Student: The target is a bacterial HIT domain-containing protein: MRYPCTFCQIVSGETKAEIVYEDDEVLVFRNRLDWVPVMLLVIPKQHVTQEELWRDMGRVGEIAVRMGQEHCPKGFRLVSNFGLEALQSQEHGHVHVLGGAFLGEYA

The starting antibody Fv, with each chain numbered sequentially, is: VH: QVQLVQSGAEVKKPGSSVKVSCKASGGTFDLSSTHWVRQAPGQGLEWIGRIYPDSGLTNYNQKFKGRATITADKSTSTAYMELSSLRSEDTAVYYCARLKFGLGFVFVYWGQGTLVTVSS VL: QIQLTQSPSSLSASVGDRVTITCSASSSVNNIYWYQQKPGKAPKAWIYYTSKLLSGVPSRFSGSGSGTDYTLTISSLQPEDFATYYCQQAEGRTYTFGGGTKVEIK

Modelled complex:
């Protein structure tokens, strides 16, 4: 049995989020974190793990790049966190789009 | 409302190919995926694959990889499914279908179906 | 990929009976979708997100379940409910359907 998934609840409308883009397989919403001007979450509406998503990015990959290009024309970074030391907080596959400022070198 | 109109029935010989069309009206063709589902006589439903017309991105059920090709023509709002190397077990009604936003992953819009008969 | 097993494959019931159809998934899913199909017609979307009825679906229909076990229930069977019902899932990056349950009116 799977535990309740916050991203699935956002997809269904049970949990509110600021939606930036939606199609029949992908949802994009603003992250609650805001350490850079653009912090978006790009997720498949289907519930898949990070590993399953990255095995076949499909439409999610297309939309993540499109969101970066539209919202961060001077550059963006696409990030997915895997595991506790990378601060993965959600099992549902997702890609962060970060930009709107100089991002610096890797932490 | 979205309406999906498919091409007419076809009779084919084993080893040949068939291409079924699905013309959409209403809704947004470019940003919505079009799916193909088949149903053999007296049997259940089987997903074949889908296409996003805006990018041409396709995904296929592994069972049909190498034989099915899904394409789209944005100028005519028409999707196509071509199945090659036909066998008698490919005899089925072929449907195109589309999702409706906000309702998850349920196919709300269906074409009328296209009967493809493969006989020697 | 996730397989869906429907039970029973067919049933006969009288008008007014309570009918229950089950759909079991080979691994846990978040939601099941249901279709009604009458002979010679395309399937009709019936229930989405496990329990929500499509517009126009009579309130005698309900869906429930979680994890691997899901049901569609007709509280008081009517003659127009004669049809085959399919469950469907879309997790694991594929769409799969159950084998169907044919409901016949005695």
């Amino acid at each position: 049995m799977r535990y309740p998934c916050t991203f699935c609840q956002i997809v269904s409308g049970e949990t509110k989020a600021e939606i930036v883009y939606e199609d029949d397989e992908v949802l994009v919403f603003r992250n609650r974190l805001d350490w850079v001007p653009v912090m978006l979450l790009v997720i498949p509406k289907q519930h898949v793990t990070q590993e399953e998503l990255w095995r076949d990015m499909g439409r999610v990959g297309e939309i993540a790049v499109r969101m970066g290009q539209e919202h961060c024309p001077k550059g963006f970074r696409l990030v997915s966190n895997f595991g506790l030391e990378a601060l993965q907080s959600q099992e549902h596959g997702h890609v962060h789009v970060l930009g709107g400022a100089f991002l610096g070198e890797y932490a | 409302q979205v309406q999906l109109v498919q091409s007419g029935a076809e009779v084919k010989k084993p080893g040949s190919s068939v291409k079924v069309s699905c013309k959409a009206s209403g809704g947004t063709f470019d940003l919505s995926s079009t799916h193909w589902v088949r149903q053999a006589p007296g049997q259940g439903l089987e997903w074949i694959g889908r296409i996003y017309p805006d990018s041409g991105l396709t995904n296929y059920n592994q069972k049909f990889k190498g034989r099915a090709t899904i394409t789209a023509d944005k100028s005519t709002s028409t999707a196509y499914m071509e199945l090659s190397s036909l066998r008698s077990e490919d005899t089925a009604v072929y449907y195109c279908a589309r999702l409706k936003f906000g309702l998850g992953f349920v196919f709300v819009y269906w074409g009328q179906g296209t009967l493809v008969t493969v006989s020697s | 990929q996730i397989q869906l097993t429907q039970s029973p494959s067919s049933l006969s019931a009288s008008v007014g009976d309570r009918v229950t159809i089950t759909c079991s998934a080979s691994s846990s899913v978040n939601n099941i979708y249901w279709y009604q199909q009458k002979p010679g017609k395309a399937p009709k979307a019936w229930i989405y997100y496990t329990s929500k009825l499509l517009s126009g679906v009579p309130s005698r229909f309900s869906g429930s379940g979680s994890g691997t076990d899901y049901t569609l229930t007709i509280s008081s069977l009517q003659p127009e409910d004669f049809a085959t019902y399919y469950c469907q899932q879309a997790e694991g990056r594929t769409y799969t359907f159950g084998g169907g349950t044919k409901v016949e009116i005695k």

Tutor: All structures and binding effects here come from computer modelling, not measurement.

Student: With H: and L: marking the antibody's heavy and light chains, and target residues unprefixed, the first candidate is H:F105Y. What happens when this ring, which lies against K45 and Q46, gains a hydroxyl?

Tutor: Predicted affinity decreases sharply, so the starting design remains the template, the best so far on which each candidate builds. No reliable bound structure emerges, but the site may lack room for the hydroxyl.

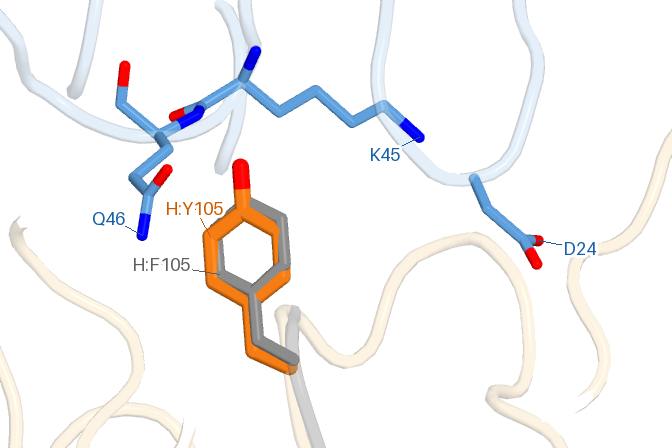
H:F105Y is shown near D24, K45 and Q46, with the old side chain gray, the new one orange and target residues blue. These views use one predicted model apiece and draw its polar contacts as dashes; the description keeps to bonds found in a majority of the models.

Student: What about H:L57N/H:F101K/H:F105Q? Besides that same ring, it replaces H:L57, which rests on G58, R59 and E62, and H:F101, which covers D23 and D24.

Tutor: It is expected to reduce affinity. The new contacts are uncertain. Making three hydrophobic side chains polar probably sacrifices packing, though their effects cannot be separated.

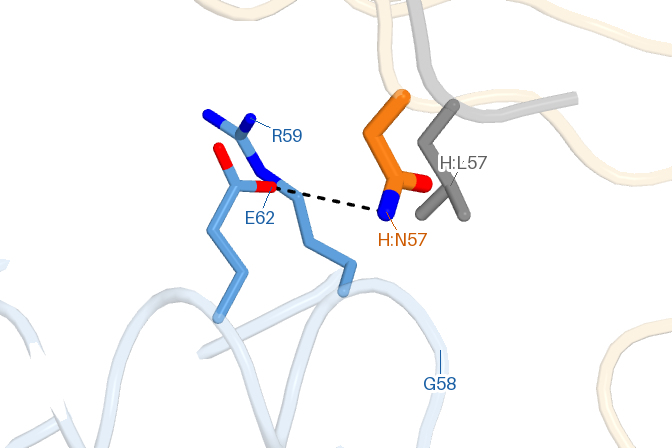
H:L57N is shown beside target G58, R59 and E62.

Student: In L:A90S/L:Y95H, the original alanine hydrogen-bonds to Q46 through its backbone, and the tyrosine grazes E25 and Q46. How does it fare?

Tutor: Predicted affinity is essentially unchanged, and the template stays. L:S90 keeps the backbone bond, L:H95 makes no lasting contact, and H:F101 gains packing on E22. A backbone bond can plausibly survive such a small side-chain change.

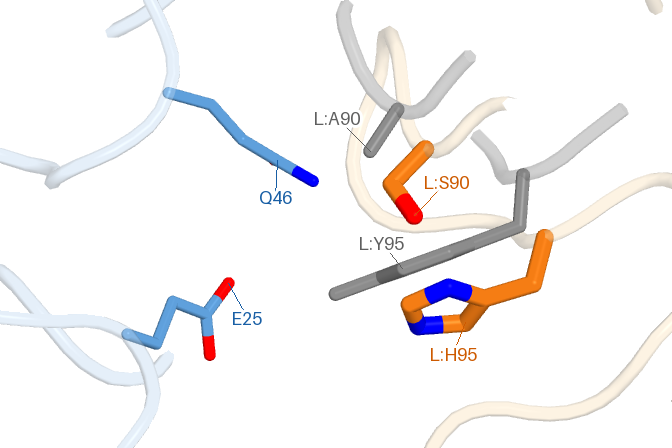
L:A90S/L:Y95H is shown with target E25 and Q46.

Student: And H:H35N/L:Y49L/L:E91W? L:Y49 sits against S12, while H:H35 only brushes E25 and L:E91 skims H47.

Tutor: Here predicted affinity decreases. With no dependable placement of the antibody, the contacts cannot say which mutation is responsible.

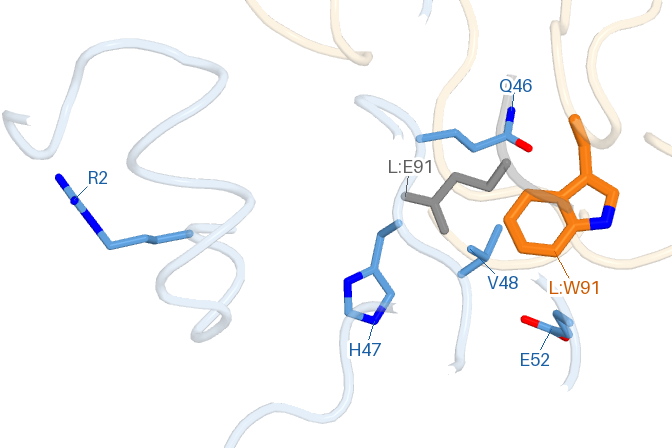
L:E91W is shown among target R2, Q46, H47, V48 and E52.

Student: Next is H:L31R/H:F101I/L:G92L. H:L31 lightly touches D23, R59 and R66, H:F101 covers D23 and D24, and L:G92 has no stable partner. What follows?

Tutor: This candidate is expected to enhance affinity greatly, and it becomes the template. H:R31 packs against Y21, H:I101 lies on E22 and D23, and the L:L92 backbone hydrogen-bonds to Q46. H:F105 also reaches E25, while H:Y52 loses its bond to the E25 backbone. Several loops may fit better, but no single mutation can take the credit.

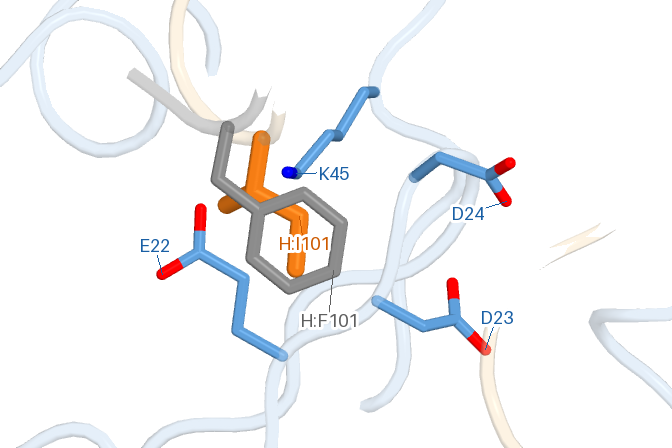
H:F101I is shown with target E22, D23, D24 and K45.

Student: H:S55 hydrogen-bonds to E62. What does H:S55D do?

Tutor: It is expected to reduce affinity severely. The binding geometry is unresolved, but aspartate replaces a hydrogen-bond donor with a negative charge, which E62 probably repels.

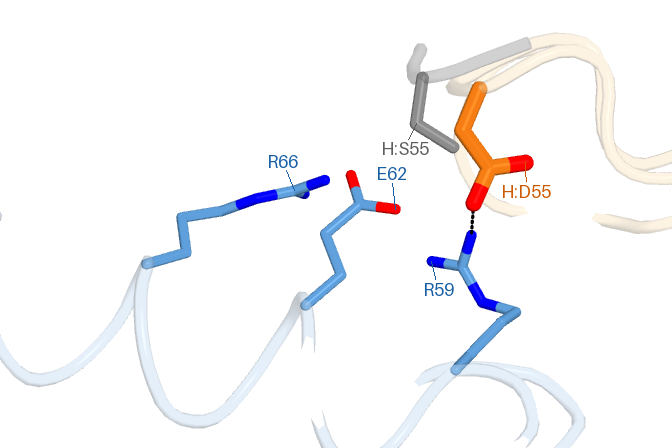
H:S55D is shown near target R59, E62 and R66.

Student: How about H:S33N/H:F105Y? H:S33 bonds to D24 through both backbone and side chain, and H:F105 now lies against E25, K45 and Q46.

Tutor: Predicted affinity decreases steeply, with no trustworthy structure to inspect. H:F105Y is already unfavorable alone, so the asparagine's share is unknown.

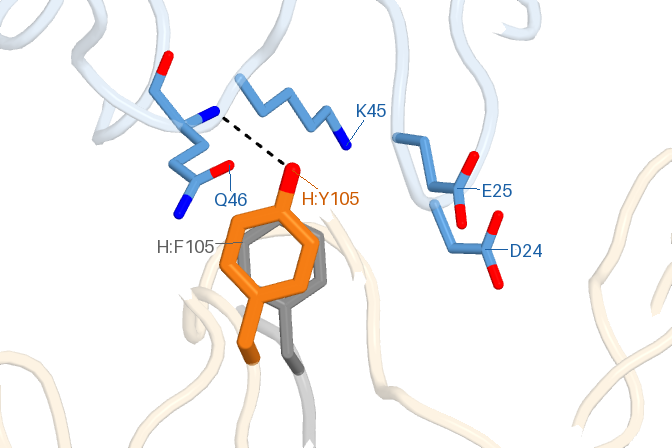
H:F105Y is shown with target D24, E25, K45 and Q46.

Student: H:S55D/L:E91Y changes the serine bonded to E62 and a glutamate that just reaches Q46. What is the result?

Tutor: Predicted affinity decreases, though less than with H:S55D alone. H:D55 forms salt bridges with R59 and R66 but presses against the like-charged E62, which H:L57 no longer contacts. L:Y91 packs against Q46 and hydrogen-bonds to E52, which may offset part of the aspartate's cost.

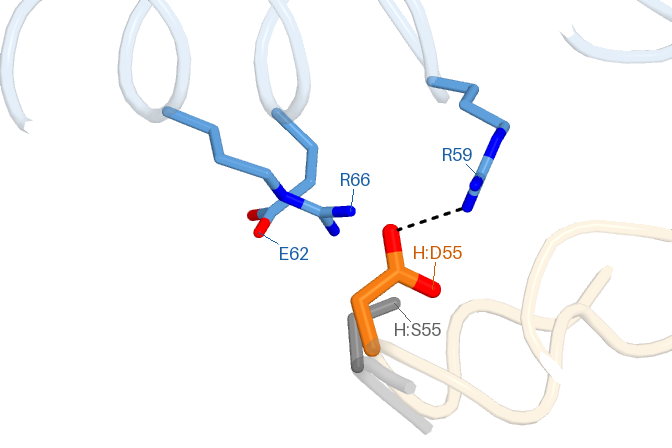
Target R59, E62 and R66 are drawn around H:S55D.

Student: H:G102 has only a glancing contact with E22. What comes of H:G102S?

Tutor: A large decrease in predicted affinity. No clear binding mode emerges, and that faint contact doesn't explain the loss. Perhaps this CDR-H3 loop needs a backbone shape that glycine adopts more easily.

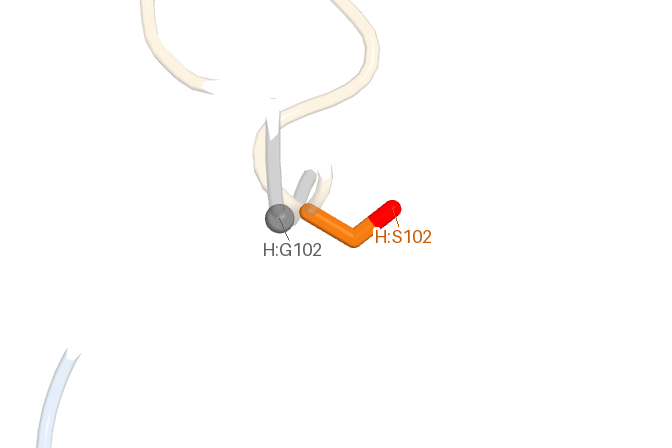
H:G102S is overlaid on the template's pose, with no target residue near enough to draw.

Student: And H:L57R/H:I101F/H:F105Y? The leucine meets G58, R59 and E62, the isoleucine E22 and D23, and the phenylalanine E25, K45 and Q46.

Tutor: Together they are expected to reduce affinity greatly, and their contacts are uncertain. Arginine beside R59 could be repelled, but H:F105Y may be enough to account for the result.

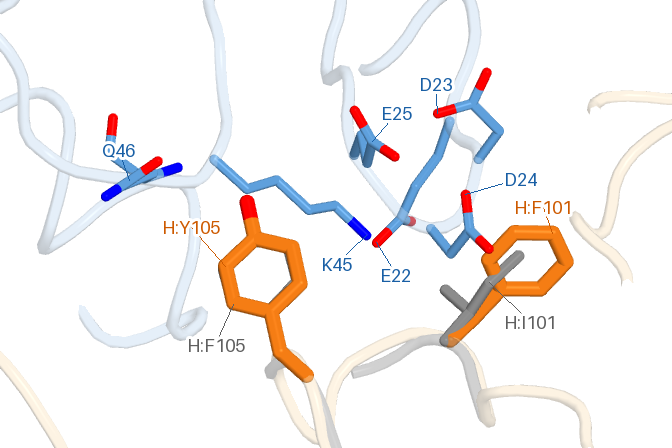
H:I101F/H:F105Y is overlaid on the template's pose near target E22, D23, D24, E25, K45 and Q46.

Student: H:R31 rests against Y21. How does H:R31M compare?

Tutor: Predicted affinity increases, making this the new template. Methionine keeps the Y21 contact, and H:Y52 regains its bond to the E25 backbone. A long neutral chain may suit this spot because it packs without bringing positive charge near R59 and R66.

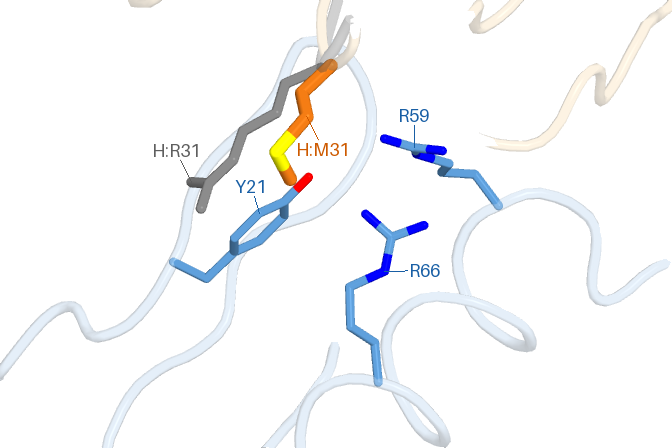
H:R31M is shown with target Y21, R59 and R66.

Student: What about H:I101D, where isoleucine lies on E22 and D23?

Tutor: That is expected to reduce affinity sharply. H:D101 loses the packing and merely brushes D24 and K45. H:Y52 gains contacts with D24, and L:R93 bonds to the M57 backbone, but these do not compensate. The acidic stretch from E22 to E25 probably repels another carboxylate.

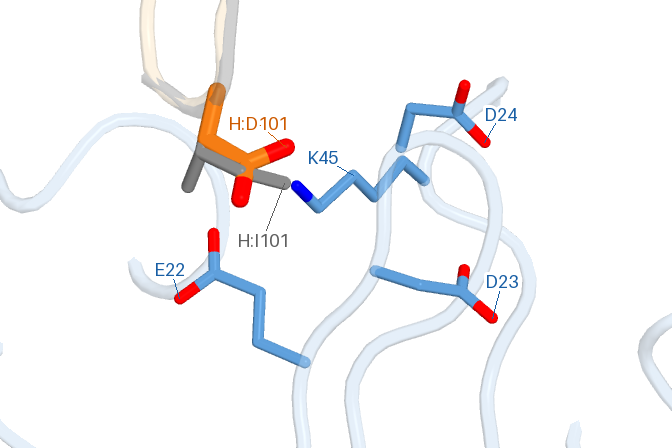
H:I101D is shown beside target E22, D23, D24 and K45.

Student: Take H:S55D/H:L57Y/L:E91Y. In the template, H:S55 bonds to E62, H:L57 covers G58, R59 and E62, and L:E91 now bonds to Q46. What happens?

Tutor: Predicted affinity decreases greatly, and the complex cannot be modelled with confidence. Repulsion between H:D55 and E62 is again plausible, and the bulkier H:Y57 may add crowding.

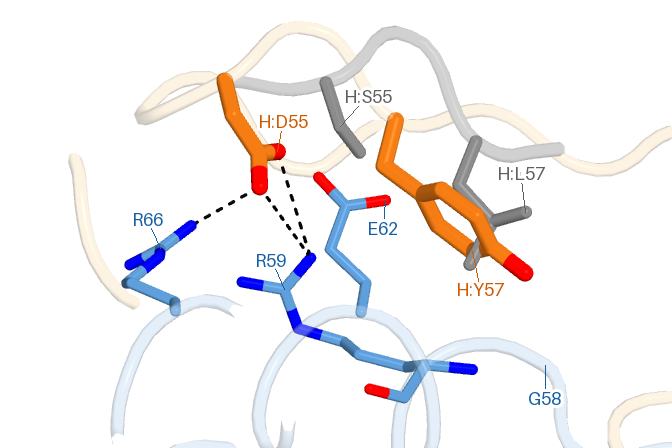
H:S55D/H:L57Y is shown with target G58, R59, E62 and R66.

Student: H:D54Y/H:L57Q changes that same leucine and an aspartate that forms salt bridges with R59 and R66 while lying close to E62. How does it fare?

Tutor: The pair is expected to reduce affinity substantially. Its arrangement is unclear, but tyrosine cannot make those salt bridges, and glutamine may pack less well than leucine. Either could contribute.

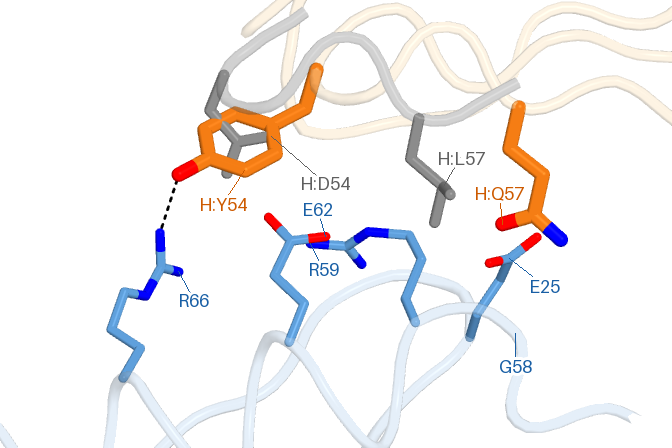
H:D54Y/H:L57Q is shown near target E25, G58, R59, E62 and R66.

Student: H:Y52 lies against E25 and R59 and hydrogen-bonds to both the side chain and backbone of E25. What does H:Y52G do?

Tutor: Predicted affinity decreases steeply. Glycine has no persistent contact, H:S33 trades its side-chain bond to D24 for one to E25, and H:P53 gains packing and a backbone bond with R59. These adjustments apparently cannot replace the ring and its hydroxyl.

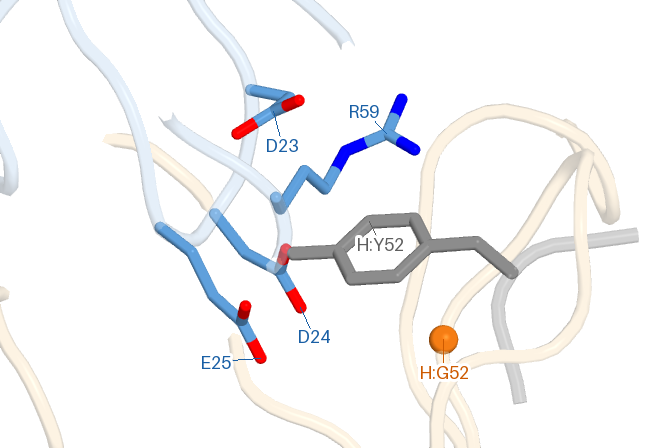
H:Y52G is shown with target D23, D24, E25 and R59.

Student: And H:M31I/H:S32R/H:R50E? H:M31 contacts Y21, H:S32 grazes D24, and H:R50 forms a salt bridge with E25.

Tutor: This combination is expected to reduce affinity severely, with no settled structure. Reversing the charge facing E25 is a likely cause, although the other mutations may matter too.

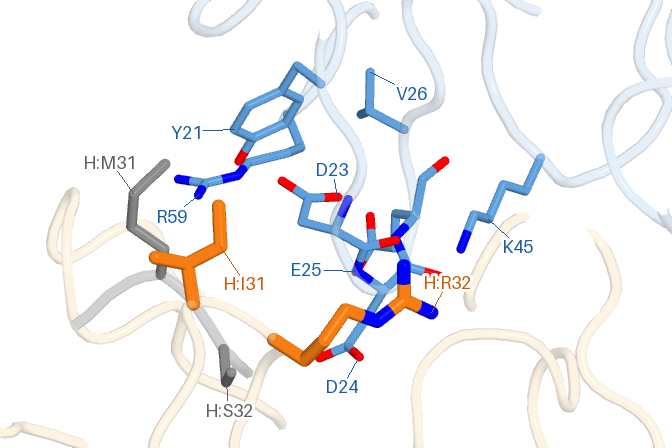
H:M31I/H:S32R is overlaid on the template's pose near target residues including Y21, D24, E25 and R59.

Student: H:S33R/L:A90G replaces the serine bonded twice to D24 and an alanine now only faintly touching Q46. What is predicted?

Tutor: A large decrease in predicted affinity, with the new contacts unresolved. Arginine might seem to suit D24, but it may be too long for the space serine occupies. The glycine's effect is not isolated.

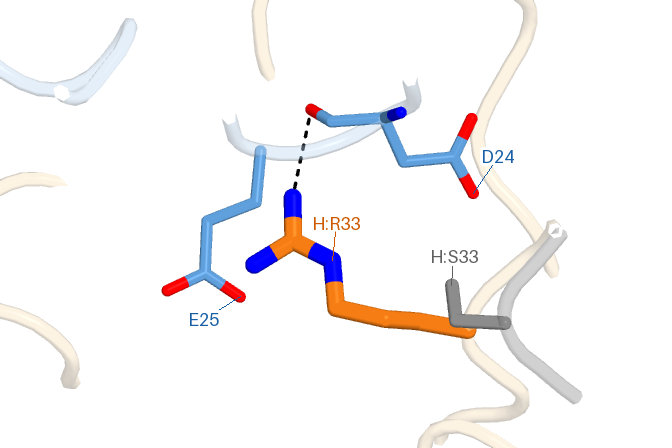
H:S33R is shown beside target D24 and E25.

Student: What about L:E91G/L:R93S? L:E91 hydrogen-bonds to Q46, while L:R93 forms a salt bridge with D56 and bonds to its backbone.

Tutor: It is expected to enhance affinity and becomes the template. L:G91 hardly contacts Q46, and L:S93 hydrogen-bonds to D56. L:N30 gains a bond to Q46 and L:L92 settles against P44 and V48, while H:M31 leaves Y21 and H:Y52 loses its E25 backbone bond. The smaller residues may let the light chain sit closer, though neither is assessed alone.

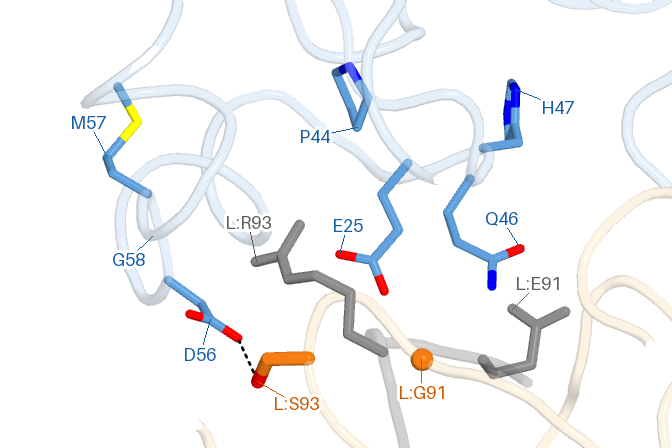
L:E91G/L:R93S is shown with target residues including P44, Q46, H47 and D56.

Student: Which design ranks highest overall?

Tutor: That one, carrying H:L31M/H:F101I/L:E91G/L:G92L/L:R93S relative to the start. Its predicted affinity is much higher, and its interface is modelled with confidence. Its sequence is: VH: QVQLVQSGAEVKKPGSSVKVSCKASGGTFDMSSTHWVRQAPGQGLEWIGRIYPDSGLTNYNQKFKGRATITADKSTSTAYMELSSLRSEDTAVYYCARLKIGLGFVFVYWGQGTLVTVSS VL: QIQLTQSPSSLSASVGDRVTITCSASSSVNNIYWYQQKPGKAPKAWIYYTSKLLSGVPSRFSGSGSGTDYTLTISSLQPEDFATYYCQQAGLSTYTFGGGTKVEIK

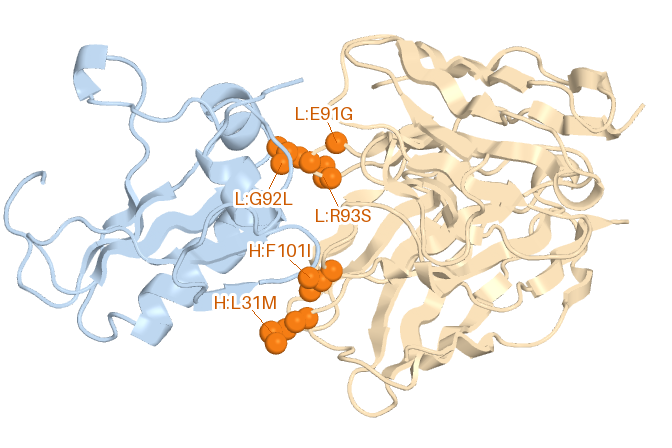
The whole final complex is shown with the target pale blue, the binder pale orange and side chains that differ from the start as orange spheres.

Student: So what does this target want from a binder?

Tutor: Along the acidic stretch from E22 to E25, the predictions favor hydrogen-bond donors and a well-placed positive charge: small H:S33 at D24, with H:R50 and aromatic H:Y52 at E25. Hydrophobic packing surrounds them, from H:L99, H:I101 and H:F105, which also reaches K45 and Q46.

At the target's helix, they favor acidic H:D54 between R59 and R66, neutral H:S55 bonding to E62, and leucine at H:57. Methionine is preferred over arginine at H:31. In the light chain, they favor small residues at L:91 and L:93 flanking L:L92, which packs against P44, V48 and D56, while L:N30 and the L:A90 backbone hold Q46.

The predictions argue against aspartate at H:55 or H:101, tyrosine at H:105, serine in place of H:G102, and removing the H:Y52 ring. Less certainly, since the evidence comes from combined mutations, they disfavor enlarging H:S33, replacing H:L57, or giving up the salt bridges of H:R50 and H:D54.